Mutating a nanobody against a MarR family transcriptional regulator

The target is a MarR family transcriptional regulator from Bacteroidota: MYERKIPVQLECGLHLFMEVMSGKWKIGLIWCIYSGIKRPGALHRHMPKASRRILDSQLKQLLQQGIISKITFNQLPLKVEYELTELGKSLIPVIEVTAQWGETHREVLEPLFLPV

The starting nanobody, numbered sequentially along its chain, is: QLQLQESGPGLVKPSETLSLTCTVSGGSVSLLMYASSWIRQPPGKGLEWIGHILAFDITFYNPSLENRVTISVDTSKNQFSLKLSSVTAADTAVYYCARARHLGGRNFLIEYRGQGTLVTVSS

All structures and outcomes here are computed predictions, and none has been checked by experiment.

1. As a result of F56Y in CDR2 and G105L in CDR3, predicted affinity decreases. The mutations add a hydroxyl to an aromatic ring and bulk to a flexible loop. Neither the starting nanobody nor the mutant is placed reliably on the target, so contacts cannot explain the drop. The starting sequence remains the baseline.

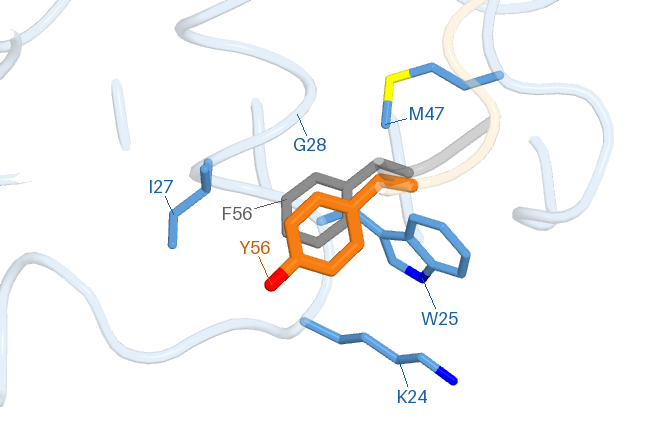
F56Y near target K24, W25, I27, G28 and M47, with the old binder laid onto the new pose, the old side chain gray, the new one orange and target residues blue. Here and below, any dashes link polar atoms that lie close in one sampled model; the text follows the consensus of the predictions, so the two can differ.

2. The L103H mutant looks like a wash in the prediction. The baseline has no dependable pose, and the new CDR3 histidine only grazes target Y34, probably too lightly to matter. L103 stays.

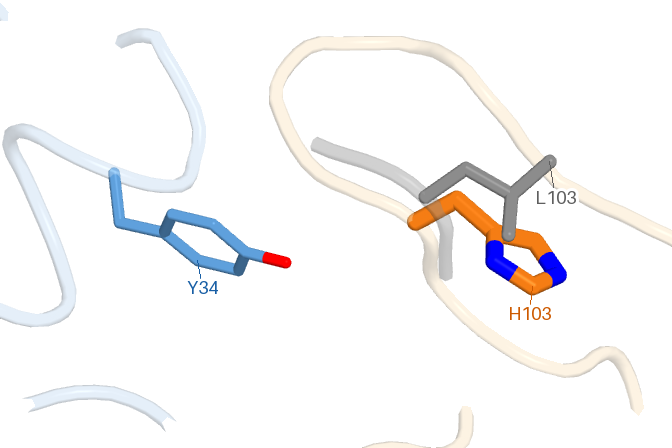
L103H beside target Y34.

3. In the M33I and H102I variant, predicted recognition of the target is about equal to that of the baseline. With branched, hydrophobic isoleucines in CDR1 and CDR3, the nanobody's placement is still uncertain, leaving no contacts to compare. Neither mutation is kept.

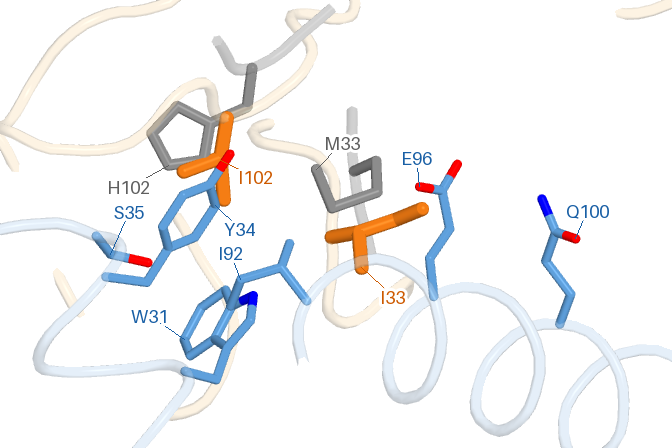
M33I and H102I with target W31, Y34, S35, I92, E96 and Q100.

4. As a result of H102T in CDR3, predicted affinity increases. The nanobody now settles into a credible pose, although the threonine itself only brushes target W31. So light a contact hardly explains the gain; the smaller side chain may simply be easier to accommodate in this version of the loop. H102T joins the baseline.

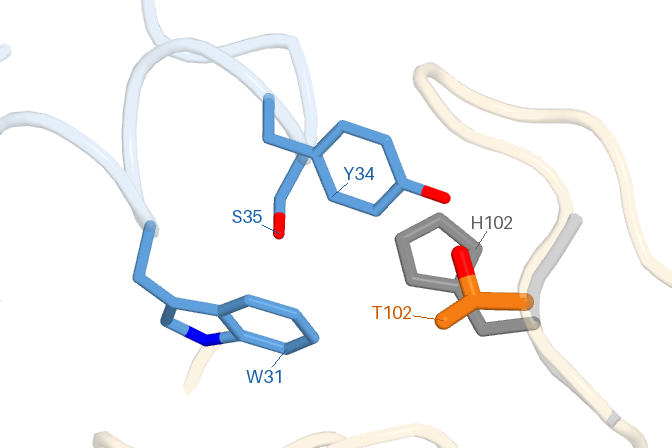
H102T with target W31, Y34 and S35.

5. The T102H and R106T double mutant looks like a step backward in the model. In the baseline, binder T102 lightly meets target W31 and binder R106 has no consistent partner, yet changing both makes the pose uncertain. Undoing the previous mutation could be responsible, as could removing a positive charge from CDR3. Both mutations are dropped.

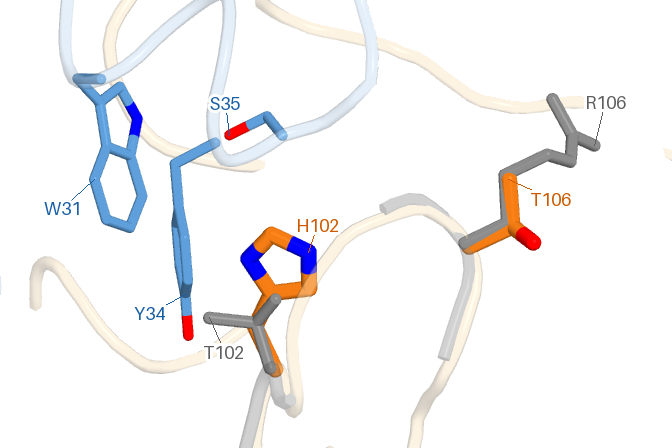
T102H and R106T with target W31, Y34 and S35.

6. In the S28E and L32N variant, modelled recognition is far poorer than in the baseline. Within CDR1, L32 had rested against target W31, I95, E96 and A99, while S28 skimmed target E103; the mutant has no reliable placement. Asparagine may suit that largely nonpolar patch badly, and the new glutamate may repel target E103, but the effects cannot be separated. The baseline stands.

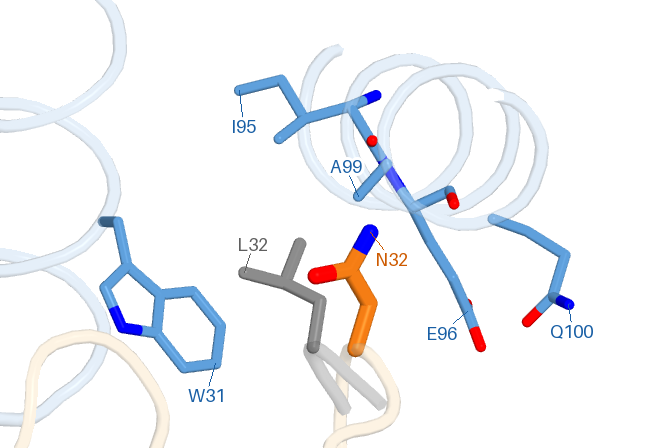
L32N with target W31, I95, E96, A99 and Q100, the mutant laid onto the earlier design's pose.

7. As a result of M33N and L103Y, computed affinity decreases sharply. Binder M33 had nestled among target W31, Y34, I92 and E96, whereas binder L103 hardly reached target Y34. Afterward, the nanobody no longer docks convincingly. Swapping a flexible, hydrophobic methionine for a short amide is a plausible cause, though the bulky tyrosine may contribute. Neither is carried forward.

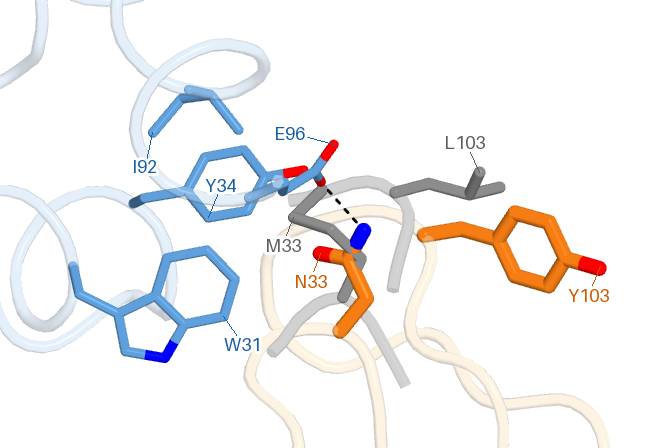
M33N and L103Y with target W31, Y34, I92 and E96.

8. The G104I mutant honestly looks like a long step backward in the prediction. The backbone of this CDR3 glycine had hydrogen-bonded to target Y34, and with isoleucine no trustworthy pose emerges. Glycine allows tight approaches and backbone angles that a branched residue resists, and the loop may need that freedom here. G104 stays.

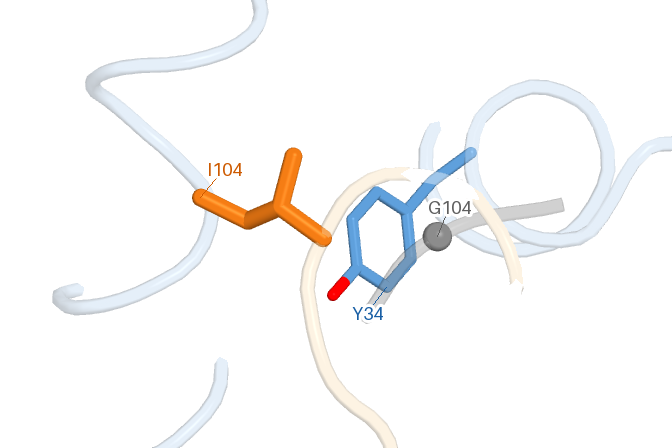
G104I beside target Y34.

9. In the F60H variant, predicted recognition is greatly improved over the baseline. The CDR2 phenylalanine made only glancing contact with target S35, whereas histidine hydrogen-bonds to that residue's backbone. Histidine keeps a flat ring but adds polar nitrogens, which seems a better match for an accessible stretch of main chain. F60H joins H102T in the baseline.

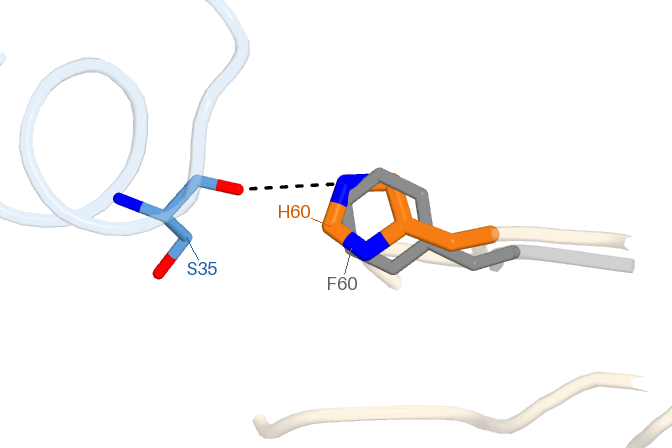
F60H beside target S35.

10. As a result of L32V in CDR1, expected affinity decreases. Valine keeps leucine's contacts with target W31, E96 and A99 but no longer reaches target I95, and binder I58 also loses its packing against target W31. Since both side chains are hydrophobic, the result suggests that length and shape matter too. Leucine is retained.

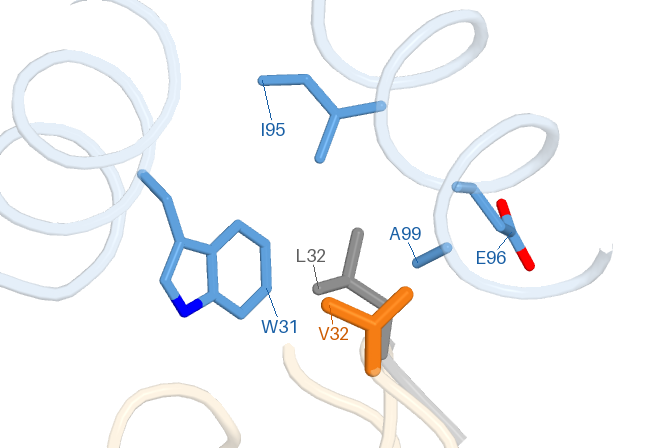
L32V with target W31, I95, E96 and A99.

11. The I58R and T102S double mutant looks like a major setback in the model. In CDR2, I58 had lain against target W31, C32, S35, I37 and H46, while binder T102 only skirted target W31 and Y34. The mutant cannot be placed with confidence. A long, charged arginine in a snug site is the likelier culprit, although the pairing leaves that unproven. Both mutations are discarded.

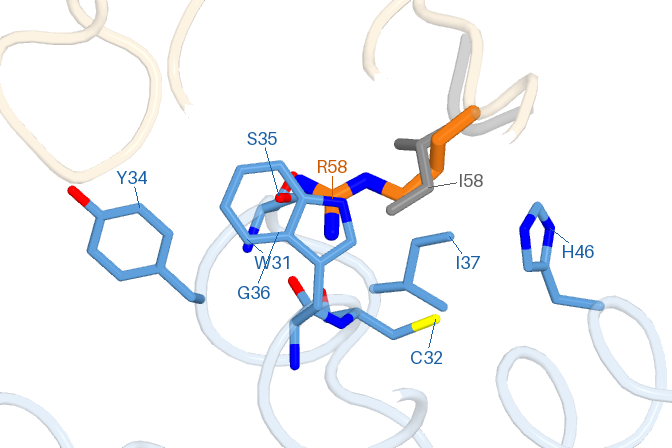
I58R with target W31, C32, S35, I37 and H46, the mutant laid onto the earlier design's pose.

12. In the T102H and G105D variant, computed recognition is improved over the baseline. Where threonine made only faint contact, binder H102 presses against target W31, Y34 and S35 and hydrogen-bonds to that serine. Binder D105 keeps glycine's backbone-to-backbone hydrogen bond with target Y34 and adds a salt bridge to target K38. Binder R106 also gains a hydrogen bond to the backbone of target G36. Neither mutation can take sole credit, and since histidine fared worse than threonine earlier, its value may depend on its surroundings. Both enter the baseline, returning position 102 to its starting residue.

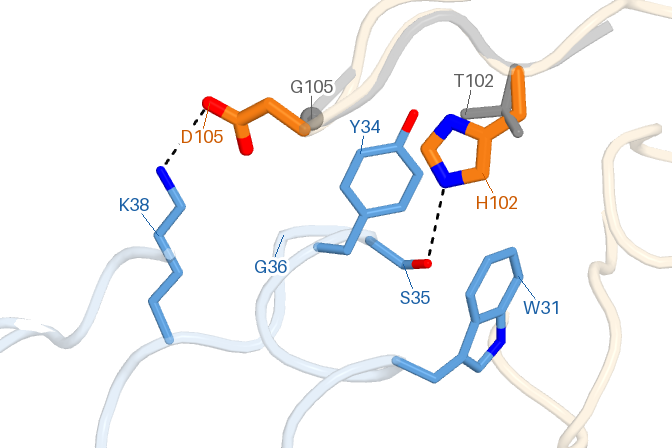
G105D and T102H with target W31, Y34, S35, G36 and K38.

13. As a result of H60S in CDR2, predicted affinity falls steeply. Histidine's hydrogen bond to the backbone of target S35 disappears, and serine finds no lasting contact in its place. Serine can form hydrogen bonds too, but it is probably too short to span this gap. H60 stays.

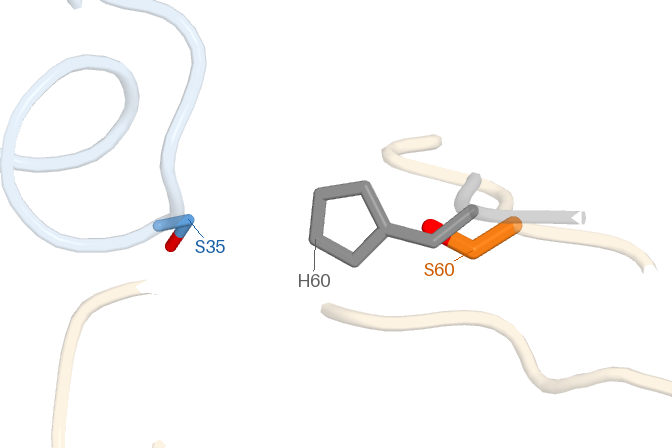
H60S beside target S35.

14. The D105F mutant looks like a large step backward in predicted binding. Phenylalanine leans on target S35 and G36 but gives up the salt bridge to target K38 and the backbone hydrogen bond with target Y34. Binder R106 loses its bond to target G36 as well. Nonpolar contact appears to be a poor substitute for this polar network, and D105 is retained.

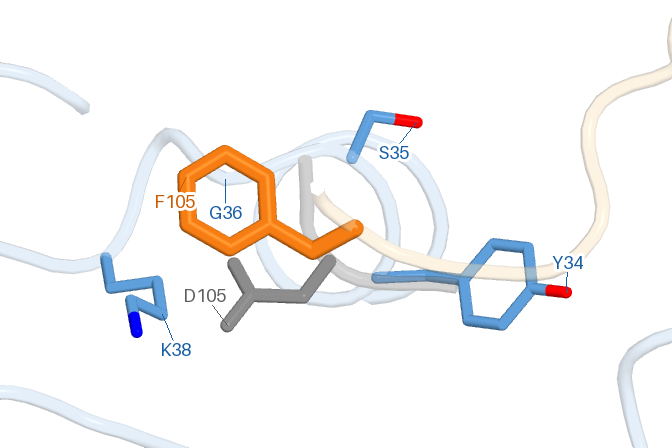
D105F with target Y34, S35, G36 and K38.

15. In the D105I variant, modelled recognition is much poorer than in the baseline. Isoleucine touches target G36, but aspartate's links to target Y34 and K38 vanish, along with the bond from binder R106 to target G36. A new salt bridge between binder R101 and target E96 evidently does not make up the loss. With both aromatic and aliphatic replacements faring badly, the baseline keeps aspartate.

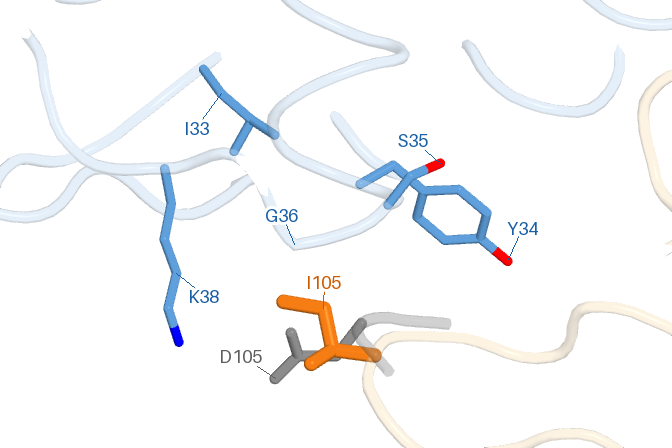
D105I with target I33, Y34, S35, G36 and K38.

16. As a result of L32G, computed affinity decreases greatly. Leucine's packing against target W31, I95, E96 and A99 gives way to marginal contact with target W31 and Q100. Over in CDR3, R106 also loses its hydrogen bond to target G36, suggesting that removing this CDR1 side chain unsettles the wider interface. The mutation is dropped.

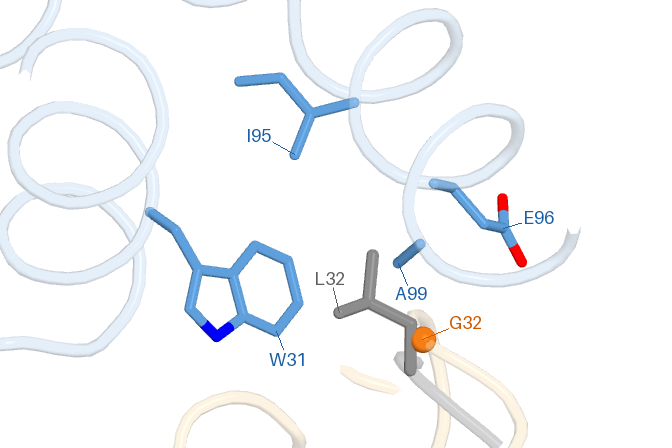
L32G with target W31, I95, E96 and A99.

17. The I58L mutant honestly looks like a big step backward in the prediction. Leucine still meets target C32, I37 and H46 but loses target S35, and nearby binder F56 stops packing against target G28, C32 and H46. The salt bridge from binder R101 to target E96 appears again without rescuing the design. Merely moving a side-chain branch seems to disturb how CDR2 sits. I58 stays.

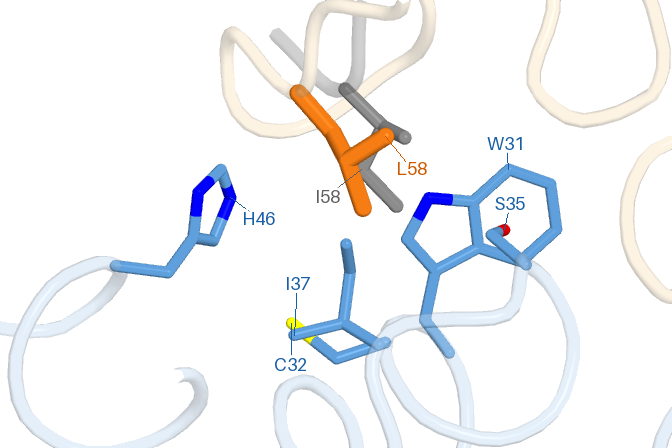
I58L with target W31, C32, S35, I37 and H46.

18. In the L32Q variant, predicted recognition is poorer than in the baseline. Glutamine lies against target W31, I95, E96 and A99 just as leucine does, so the contacts alone do not explain the loss. A likely reason is the cost of taking a polar amide out of water and placing it on a mostly nonpolar surface. Leucine is kept.

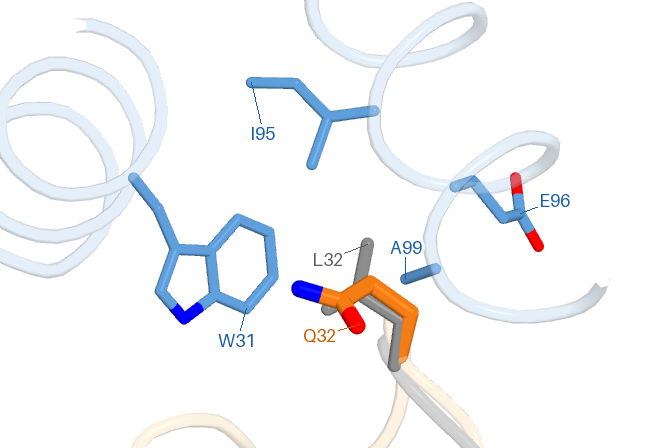
L32Q with target W31, I95, E96 and A99.

The best design overall is mutant 12, which is predicted to bind far better than the starting nanobody. Because position 102 returns to histidine, it differs from the start only by F60H and G105D.

Its sequence is: QLQLQESGPGLVKPSETLSLTCTVSGGSVSLLMYASSWIRQPPGKGLEWIGHILAFDITHYNPSLENRVTISVDTSKNQFSLKLSSVTAADTAVYYCARARHLGDRNFLIEYRGQGTLVTVSS

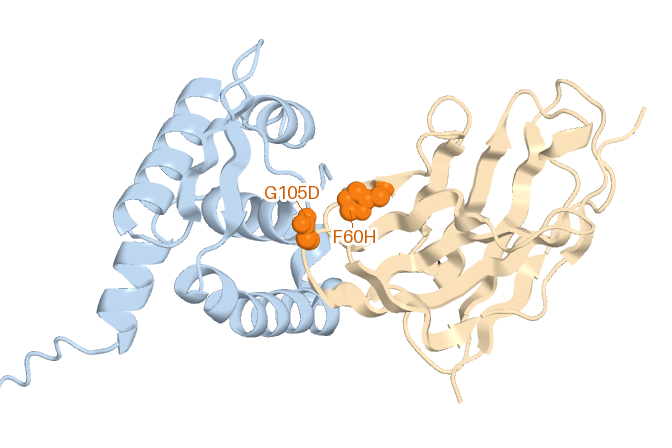
The whole final complex, with the target pale blue, the binder pale orange and the side chains that differ from the start, H60 and D105, as orange spheres.

Against this target, the predictions favor closely fitted hydrophobic side chains around target W31. In CDR1, that means leucine at 32, reaching across to target I95 and A99, and probably methionine at 33 against target Y34 and I92, with binder S30 resting on target E103. In CDR2, the backbone of A55 hydrogen-bonds to target W31. Binder F56 covers target G28, W31, C32, H46 and M47, while position 58 favors isoleucine against target C32, S35, I37 and H46.

Along target Y34 to K38, the predictions favor polar partners. These are a histidine at binder position 60 that reaches the backbone of target S35, and an aspartate at 105 that pairs with target K38, accompanied by binder R106 bonding to target G36. Glycine is preferred to isoleucine at binder position 104. Histidine at 102 fits against target W31, Y34 and S35 in the final design, although threonine does better in the starting background.

The models argue against smaller or polar residues at binder position 32, bulk at 104, hydrophobic residues at 105, and a side chain at 60 that is too short or unable to hydrogen-bond. They also advise caution at 58, where even leucine is predicted to weaken binding greatly.